Mutating a minibinder against a Glycomyces DUF222 protein

The target is a DUF222 domain-containing protein from Glycomyces.

Target sequence: MKPEELHRRHLAALITGDAAETERVRRWFKPLDHATAAMYLRAAVAASLEYRFGPGAGLGAGPIDYDELAAFTAEIRRSSDTAEPPPDHLAIESVVRALYGEPHLLEPLAEHQRAATHHVLLRKQIEARPWLGANPGHLIDRAKTTMTAWVLG

Starting binder sequence: MSRRTKEEAFEMVLAALEELADEKGIDMSDLTADDIEAYAAEKAEKNPYLAVLLEMVIDYIDKDSSKISIDEIKDLIFHYN

Every structure and binding outcome here is a computed prediction, not a measurement.

What does A40M do to the starting binder, whose A40 rests against target L32? Predicted stability is about the same, so the start remains the working design. Methionine only grazes L32, and its extra length seems to add nothing.

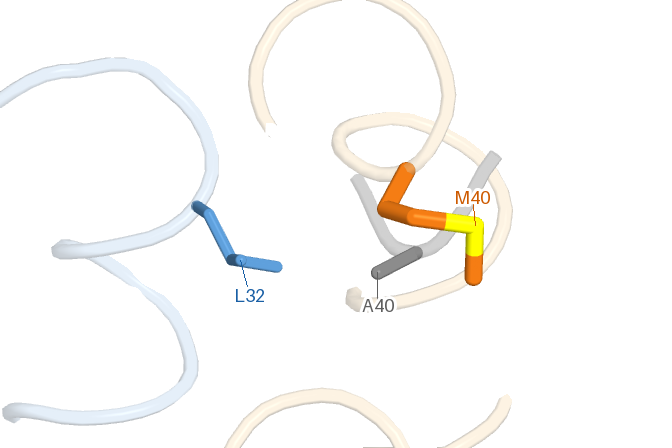
A40M beside target L32, with the old side chain in gray, the new one in orange and the target in blue. Dashes in these pictures mark polar contacts in a single prediction; only those that persist from model to model count as bonds in the text.

How does A41I fare, replacing an alanine that meets target P31 and L32? It is predicted to destabilize the complex greatly and is dropped. The mutant cannot be placed reliably on the target, so its contacts are unknown. A branched side chain may be too bulky here.

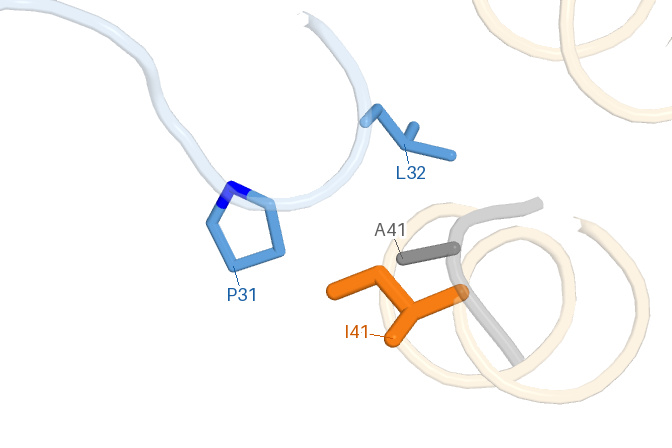
A41I with target P31 and L32.

What happens with Y49V, where the tyrosine lies against target M39 and W150? The mutation is predicted to stabilize the complex greatly, and it enters the working design. Valine touches target V151 instead. Binder P48 and V52 gain contact with target M39 and M147, respectively, and binder K6 forms a backbone hydrogen bond with target L152. The smaller hydrophobic side chain probably lets the surrounding surfaces settle closer.

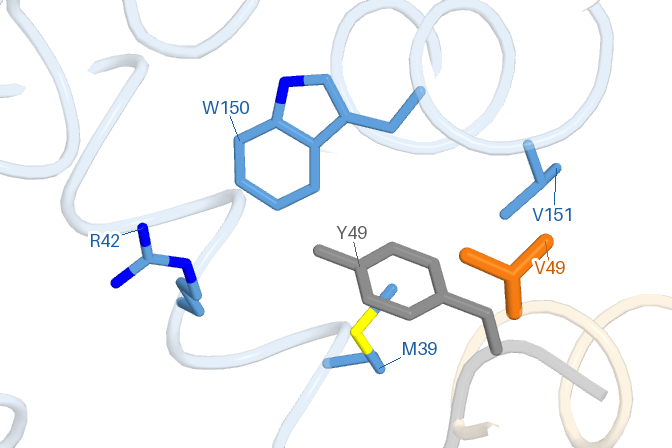
Y49V with target M39, R42, W150 and V151.

What about K6R/P48L/F78L, given that K6 bonds to target L152, P48 touches target M39, and F78 has no lasting target contact? Together these are predicted to stabilize the complex, and all are carried forward. R6 keeps the backbone bond while adding hydrogen bonding and packing with L152. L48 covers target A35 as well as M39, and L78 stays off the interface. Binder I58 and D59 also gain contact with target P3 and E4, respectively. Broader packing may explain the gain, but no single mutation can be credited.

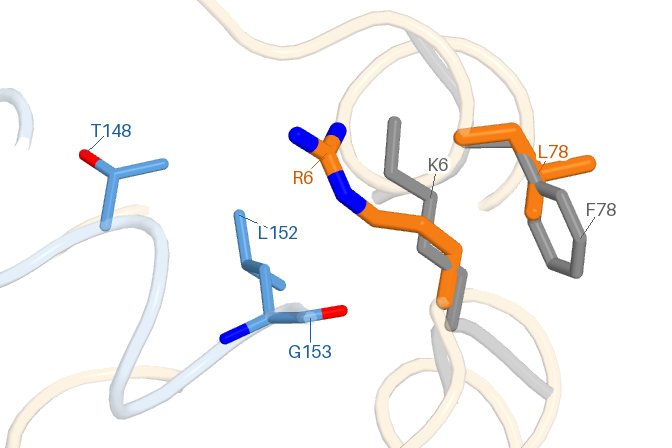
K6R and F78L with target T148, L152 and G153.

Does A9S matter, at an alanine that leans on target L152? Predicted stability hardly moves, and alanine stays. Serine hydrogen bonds to the backbone of target V151 and L152, but binder R6 trades its backbone-to-backbone bond with L152 for a bond to target G153. The gains and losses may cancel.

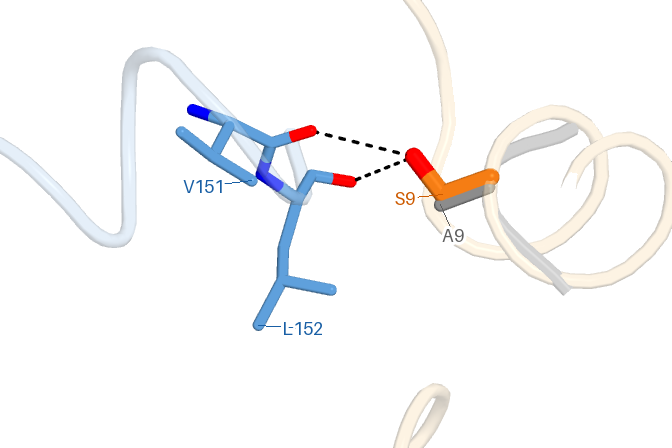
A9S with target V151 and L152.

What comes of A9S/A40G/N47D, where A9 touches target L152, A40 touches target L32, and loop residue N47 has no steady partner on the target? A large destabilization is predicted, and the mutant is discarded. S9 bonds to the L152 backbone, but G40 scarcely reaches L32, and binder E37 loses its salt bridge to target K30. Since A9S alone is neutral, the other mutations or their combination are the likelier cause; glycine may loosen the binder's second helix.

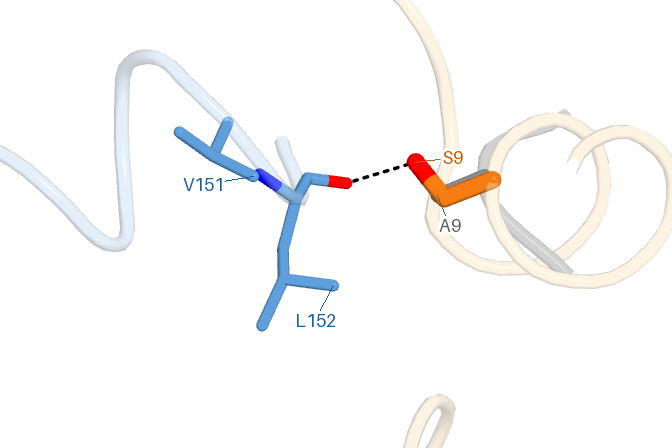
A9S, from A9S/A40G/N47D, with target V151 and L152.

How does the complex respond to A40M/L48H/E55V? Beforehand, A40 touches target L32 and L48 covers target A35 and M39, while E55 sits against target P3, L32 and T36 and hydrogen bonds to H7 and T36. The mutant is predicted to destabilize the complex sharply and is not kept. M40 skims L32 and H48 keeps leucine's partners, but V55 loses the hydrogen bonds and the L32 contact. That loss is a plausible cause, though polar histidine may also suit the hydrophobic patch poorly.

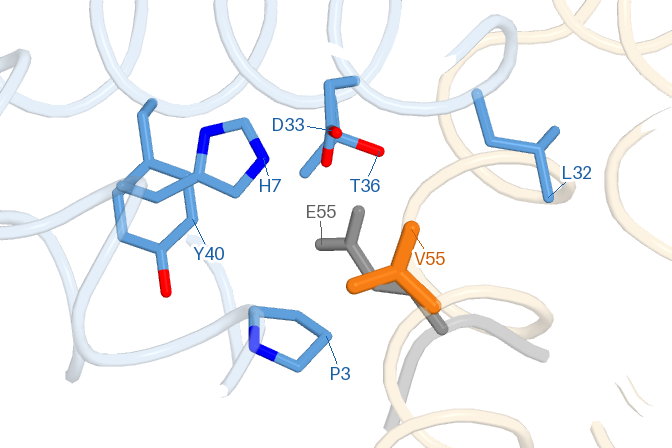
E55V with target P3, H7, L32, D33, T36 and Y40.

What does E45F do at a position with no steady target contact? It is predicted to destabilize the complex, so glutamate stays. Phenylalanine finds no steady partner either, and the contacts do not explain the result.

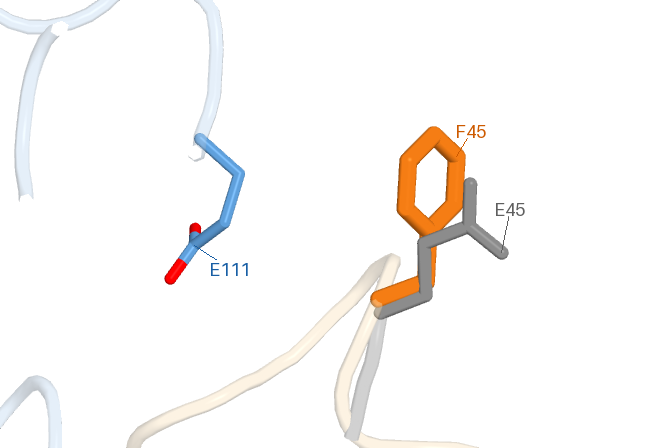
E45F with target E111.

And A40G/A41K/L48G, which alters the alanines facing target P31 and L32 and the leucine over target A35 and M39? This mutant is predicted to destabilize the complex and is set aside. G40 and G48 only brush L32 and M39, respectively, and K41 keeps P31 but loses L32. Reduced hydrophobic packing and more flexible helices probably outweigh the new contacts made by binder A51 and E55.

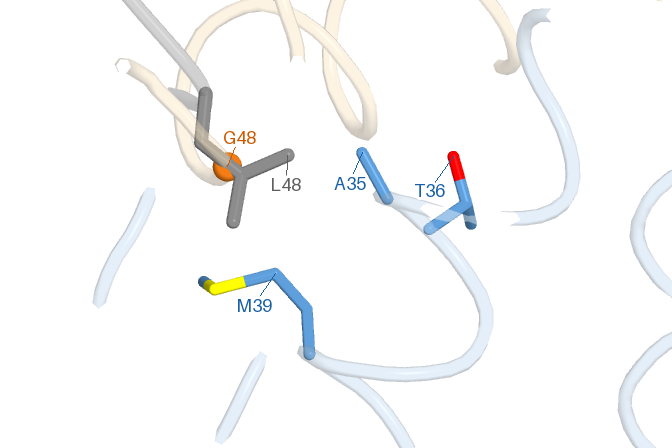
L48G with target A35, T36 and M39.

What follows from R3T/E55T/I58V, where R3 grazes target L59, A149 and G153, E55 bonds to target H7 and T36, and I58 touches target P3? The prediction is a much less stable complex, and the working design stands. T3 remains peripheral and V58 still meets P3, but T55 retains only P3. Threonine is polar, yet probably too short to reach glutamate's hydrogen-bond partners, although its effect is not isolated.

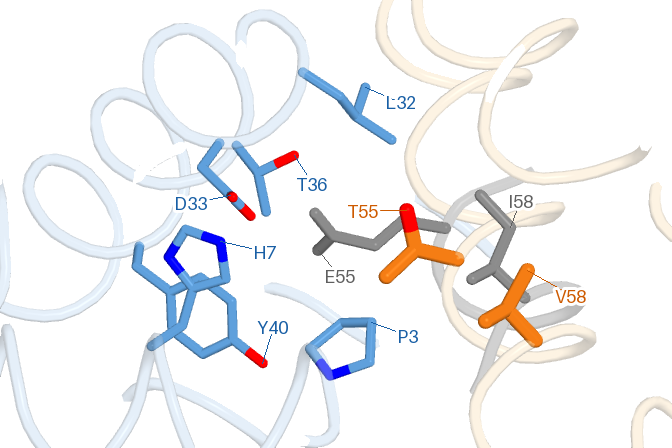
E55T and I58V with target P3, H7, L32, D33, T36 and Y40.

Where does R6Y/L48M/E55P lead, given that R6 holds target L152, L48 covers target A35 and M39, and E55 bonds to target H7 and T36? It is predicted to destabilize the complex severely and is dropped. Y6 hardly meets L152, M48 exchanges A35 for target W150, and P55 keeps the packing without the hydrogen bonds. Lost bonding at both 6 and 55 could contribute, and proline may distort the binder's third helix.

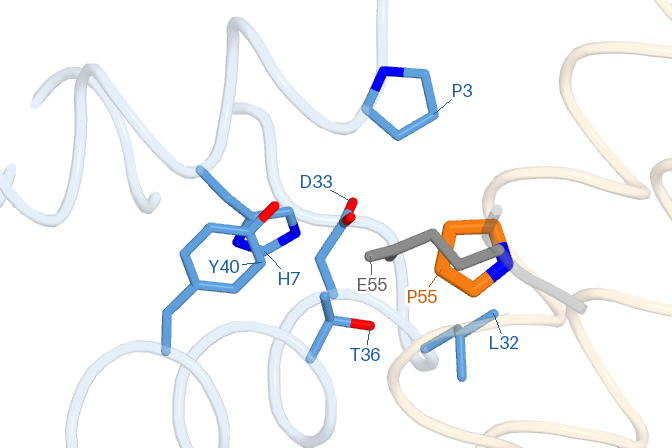
E55P with target P3, H7, L32, D33, T36 and Y40.

What is the effect of the aromatic set L48Y/M56Y/D59W? Here L48 touches target A35 and M39, M56 meets target V151 and L152, and D59 touches target P3 and hydrogen bonds with K2 and E4. Strong destabilization is predicted, and none of these is kept. Y48 adds contact with target A38 and a hydrogen bond to target E111, but Y56 loses steady contact, and W59 lies against K2 and P3 without aspartate's bonds. The rings together may be too large for the helix to seat well.

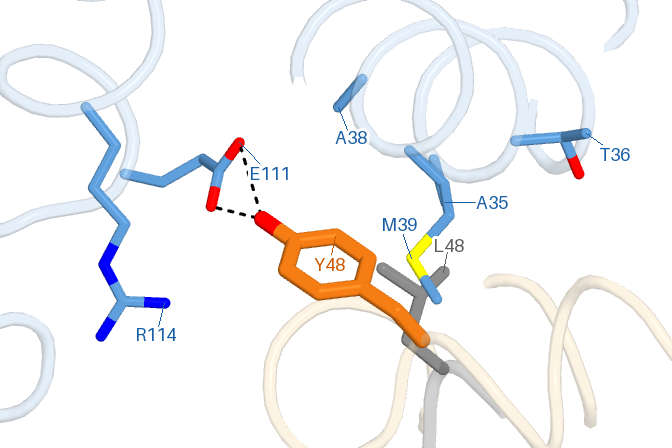
L48Y with target A35, T36, A38, M39, E111 and R114.

What if E37R reverses a charge that pairs with target K30, beside target L32 and D33? Predicted stability is essentially unchanged, and glutamate is retained. Arginine still touches K30 and L32 and forms a salt bridge with D33, while now facing a like charge in K30. With both charges on this patch, one attraction seems to replace another.

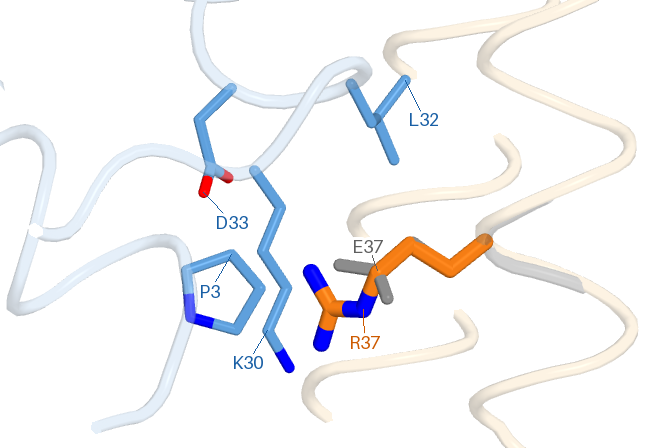
E37R with target P3, K30, L32 and D33.

How does E42Q turn out, when E42 has no lasting contact with the target? It is predicted to be neutral and is not adopted. Glutamine also stays clear of the target, which suggests that this charge matters little.

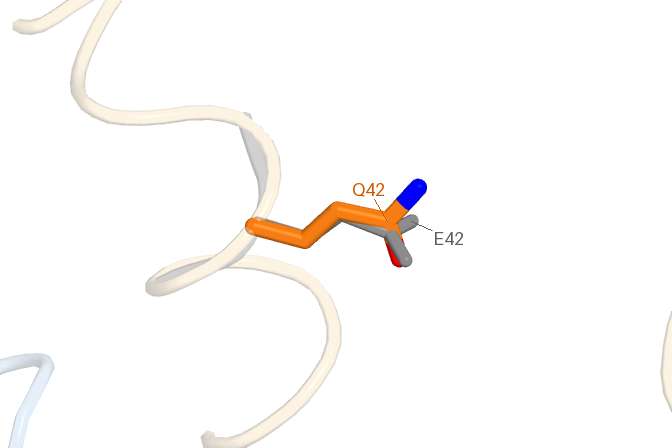
E42Q, with no target residue near enough to draw.

What does R3N/E37R/I68V bring, with R3 at the edge of the interface, E37 paired with target K30, and I68 out of contact? The modelled complex is about as stable as before, so the working design stays. N3 and V68 have no steady target partners. R37 touches target K30 and L32 without any salt bridge, suggesting that one is not essential here.

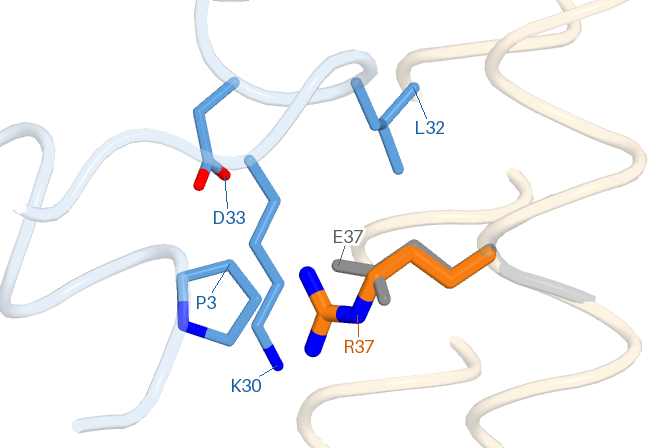
E37R, from R3N/E37R/I68V, with target P3, K30, L32 and D33.

How about L53M/E55Y/I77M, where L53 meets target V151 and L152, E55 bonds to target H7 and T36, and I77 grazes L152? The combination is predicted to destabilize the complex greatly and is discarded. The methionines keep their predecessors' contacts, while Y55 hydrogen bonds to target D33 instead of H7 and T36. Binder R6 also loses its backbone-to-backbone bond with L152. Losing glutamate's bonds is again a plausible cause, though not an isolated one.

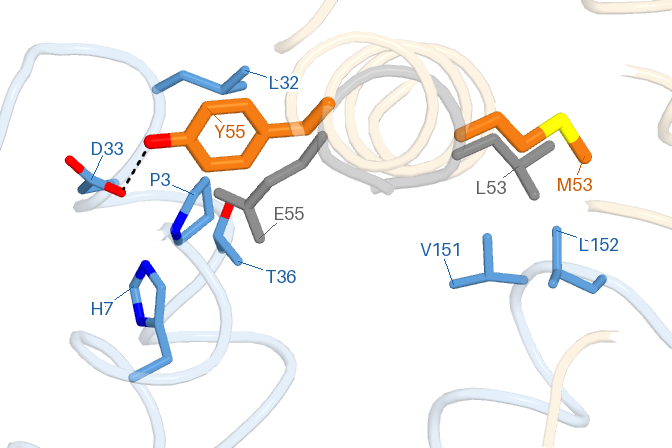
E55Y and L53M with target P3, H7, L32, D33, T36, V151 and L152.

What happens when M56F replaces the methionine lying against target V151 and L152? Little change in stability is predicted, and methionine stays. Phenylalanine keeps those partners and also reaches target K144. A nonpolar ring apparently fits, so ring bulk at this position alone is unlikely to explain the earlier mutant containing M56Y.

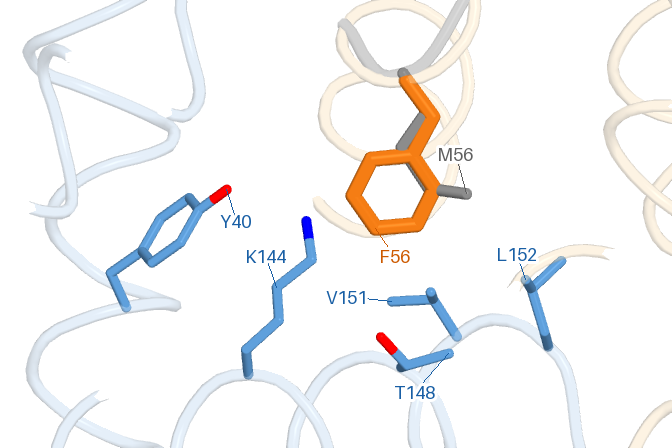
M56F with target Y40, K144, T148, V151 and L152.

Does D22R make a difference, at a position in the first helix without steady target contact? It is predicted to leave stability about the same and is not kept. Arginine makes no lasting contact either, so the reversed charge is probably too remote to matter.

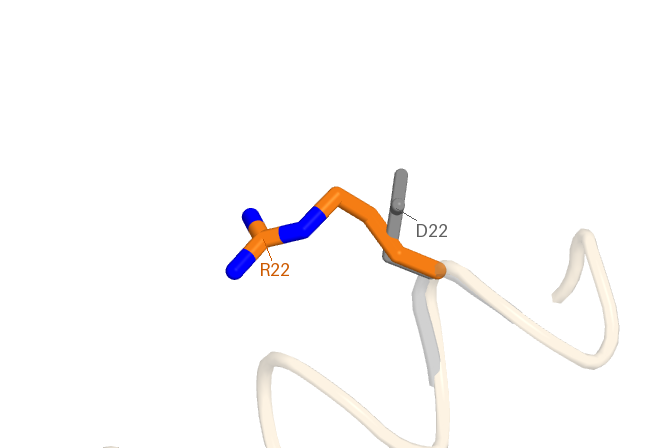
D22R, with no target residue near enough to draw.

The best design overall carries K6R/P48L/Y49V/F78L and is predicted to form a far more stable complex than the starting binder.

Final sequence: MSRRTREEAFEMVLAALEELADEKGIDMSDLTADDIEAYAAEKAEKNLVLAVLLEMVIDYIDKDSSKISIDEIKDLILHYN

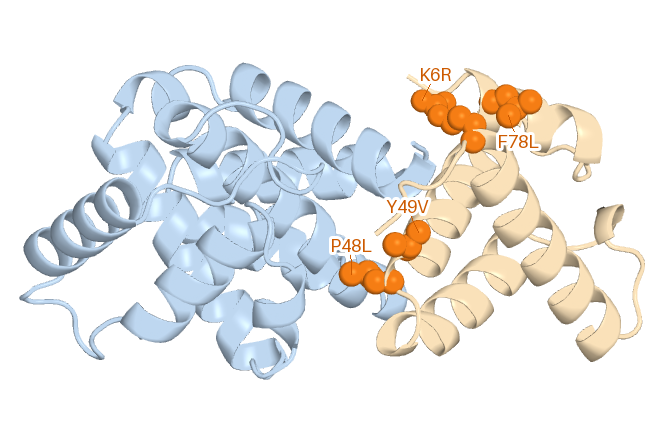
The final complex, with the target in pale blue, the binder in pale orange and the side chains of K6R/P48L/Y49V/F78L as orange spheres.

What, then, does this target want from a binder? The predictions favor a hydrophobic face on the binder's third helix, where L48, V49, V52, L53 and M56 cover target A35, M39, M147, V151 and L152. Compact valine in place of tyrosine at 49 is the clearest single gain, while 56 accepts methionine or phenylalanine. Around this face, the favored design hydrogen bonds through binder R4 and R6 to the backbone of target W150 to L152, through binder D59 to target K2 and E4, and through binder E55 to target H7 and T36. Every mutant that replaces E55 is predicted to be much less stable in complex, although each carries other mutations too.

Opposite target P31 and L32, the predictions favor a small alanine at binder position 41, and tolerate alanine or methionine at 40 and either glutamate or arginine at 37. They argue against isoleucine at 41 and phenylalanine at 45 and, on the weaker evidence of combined mutations, against glycine or proline in the contacting helices or several large rings at once along the third helix.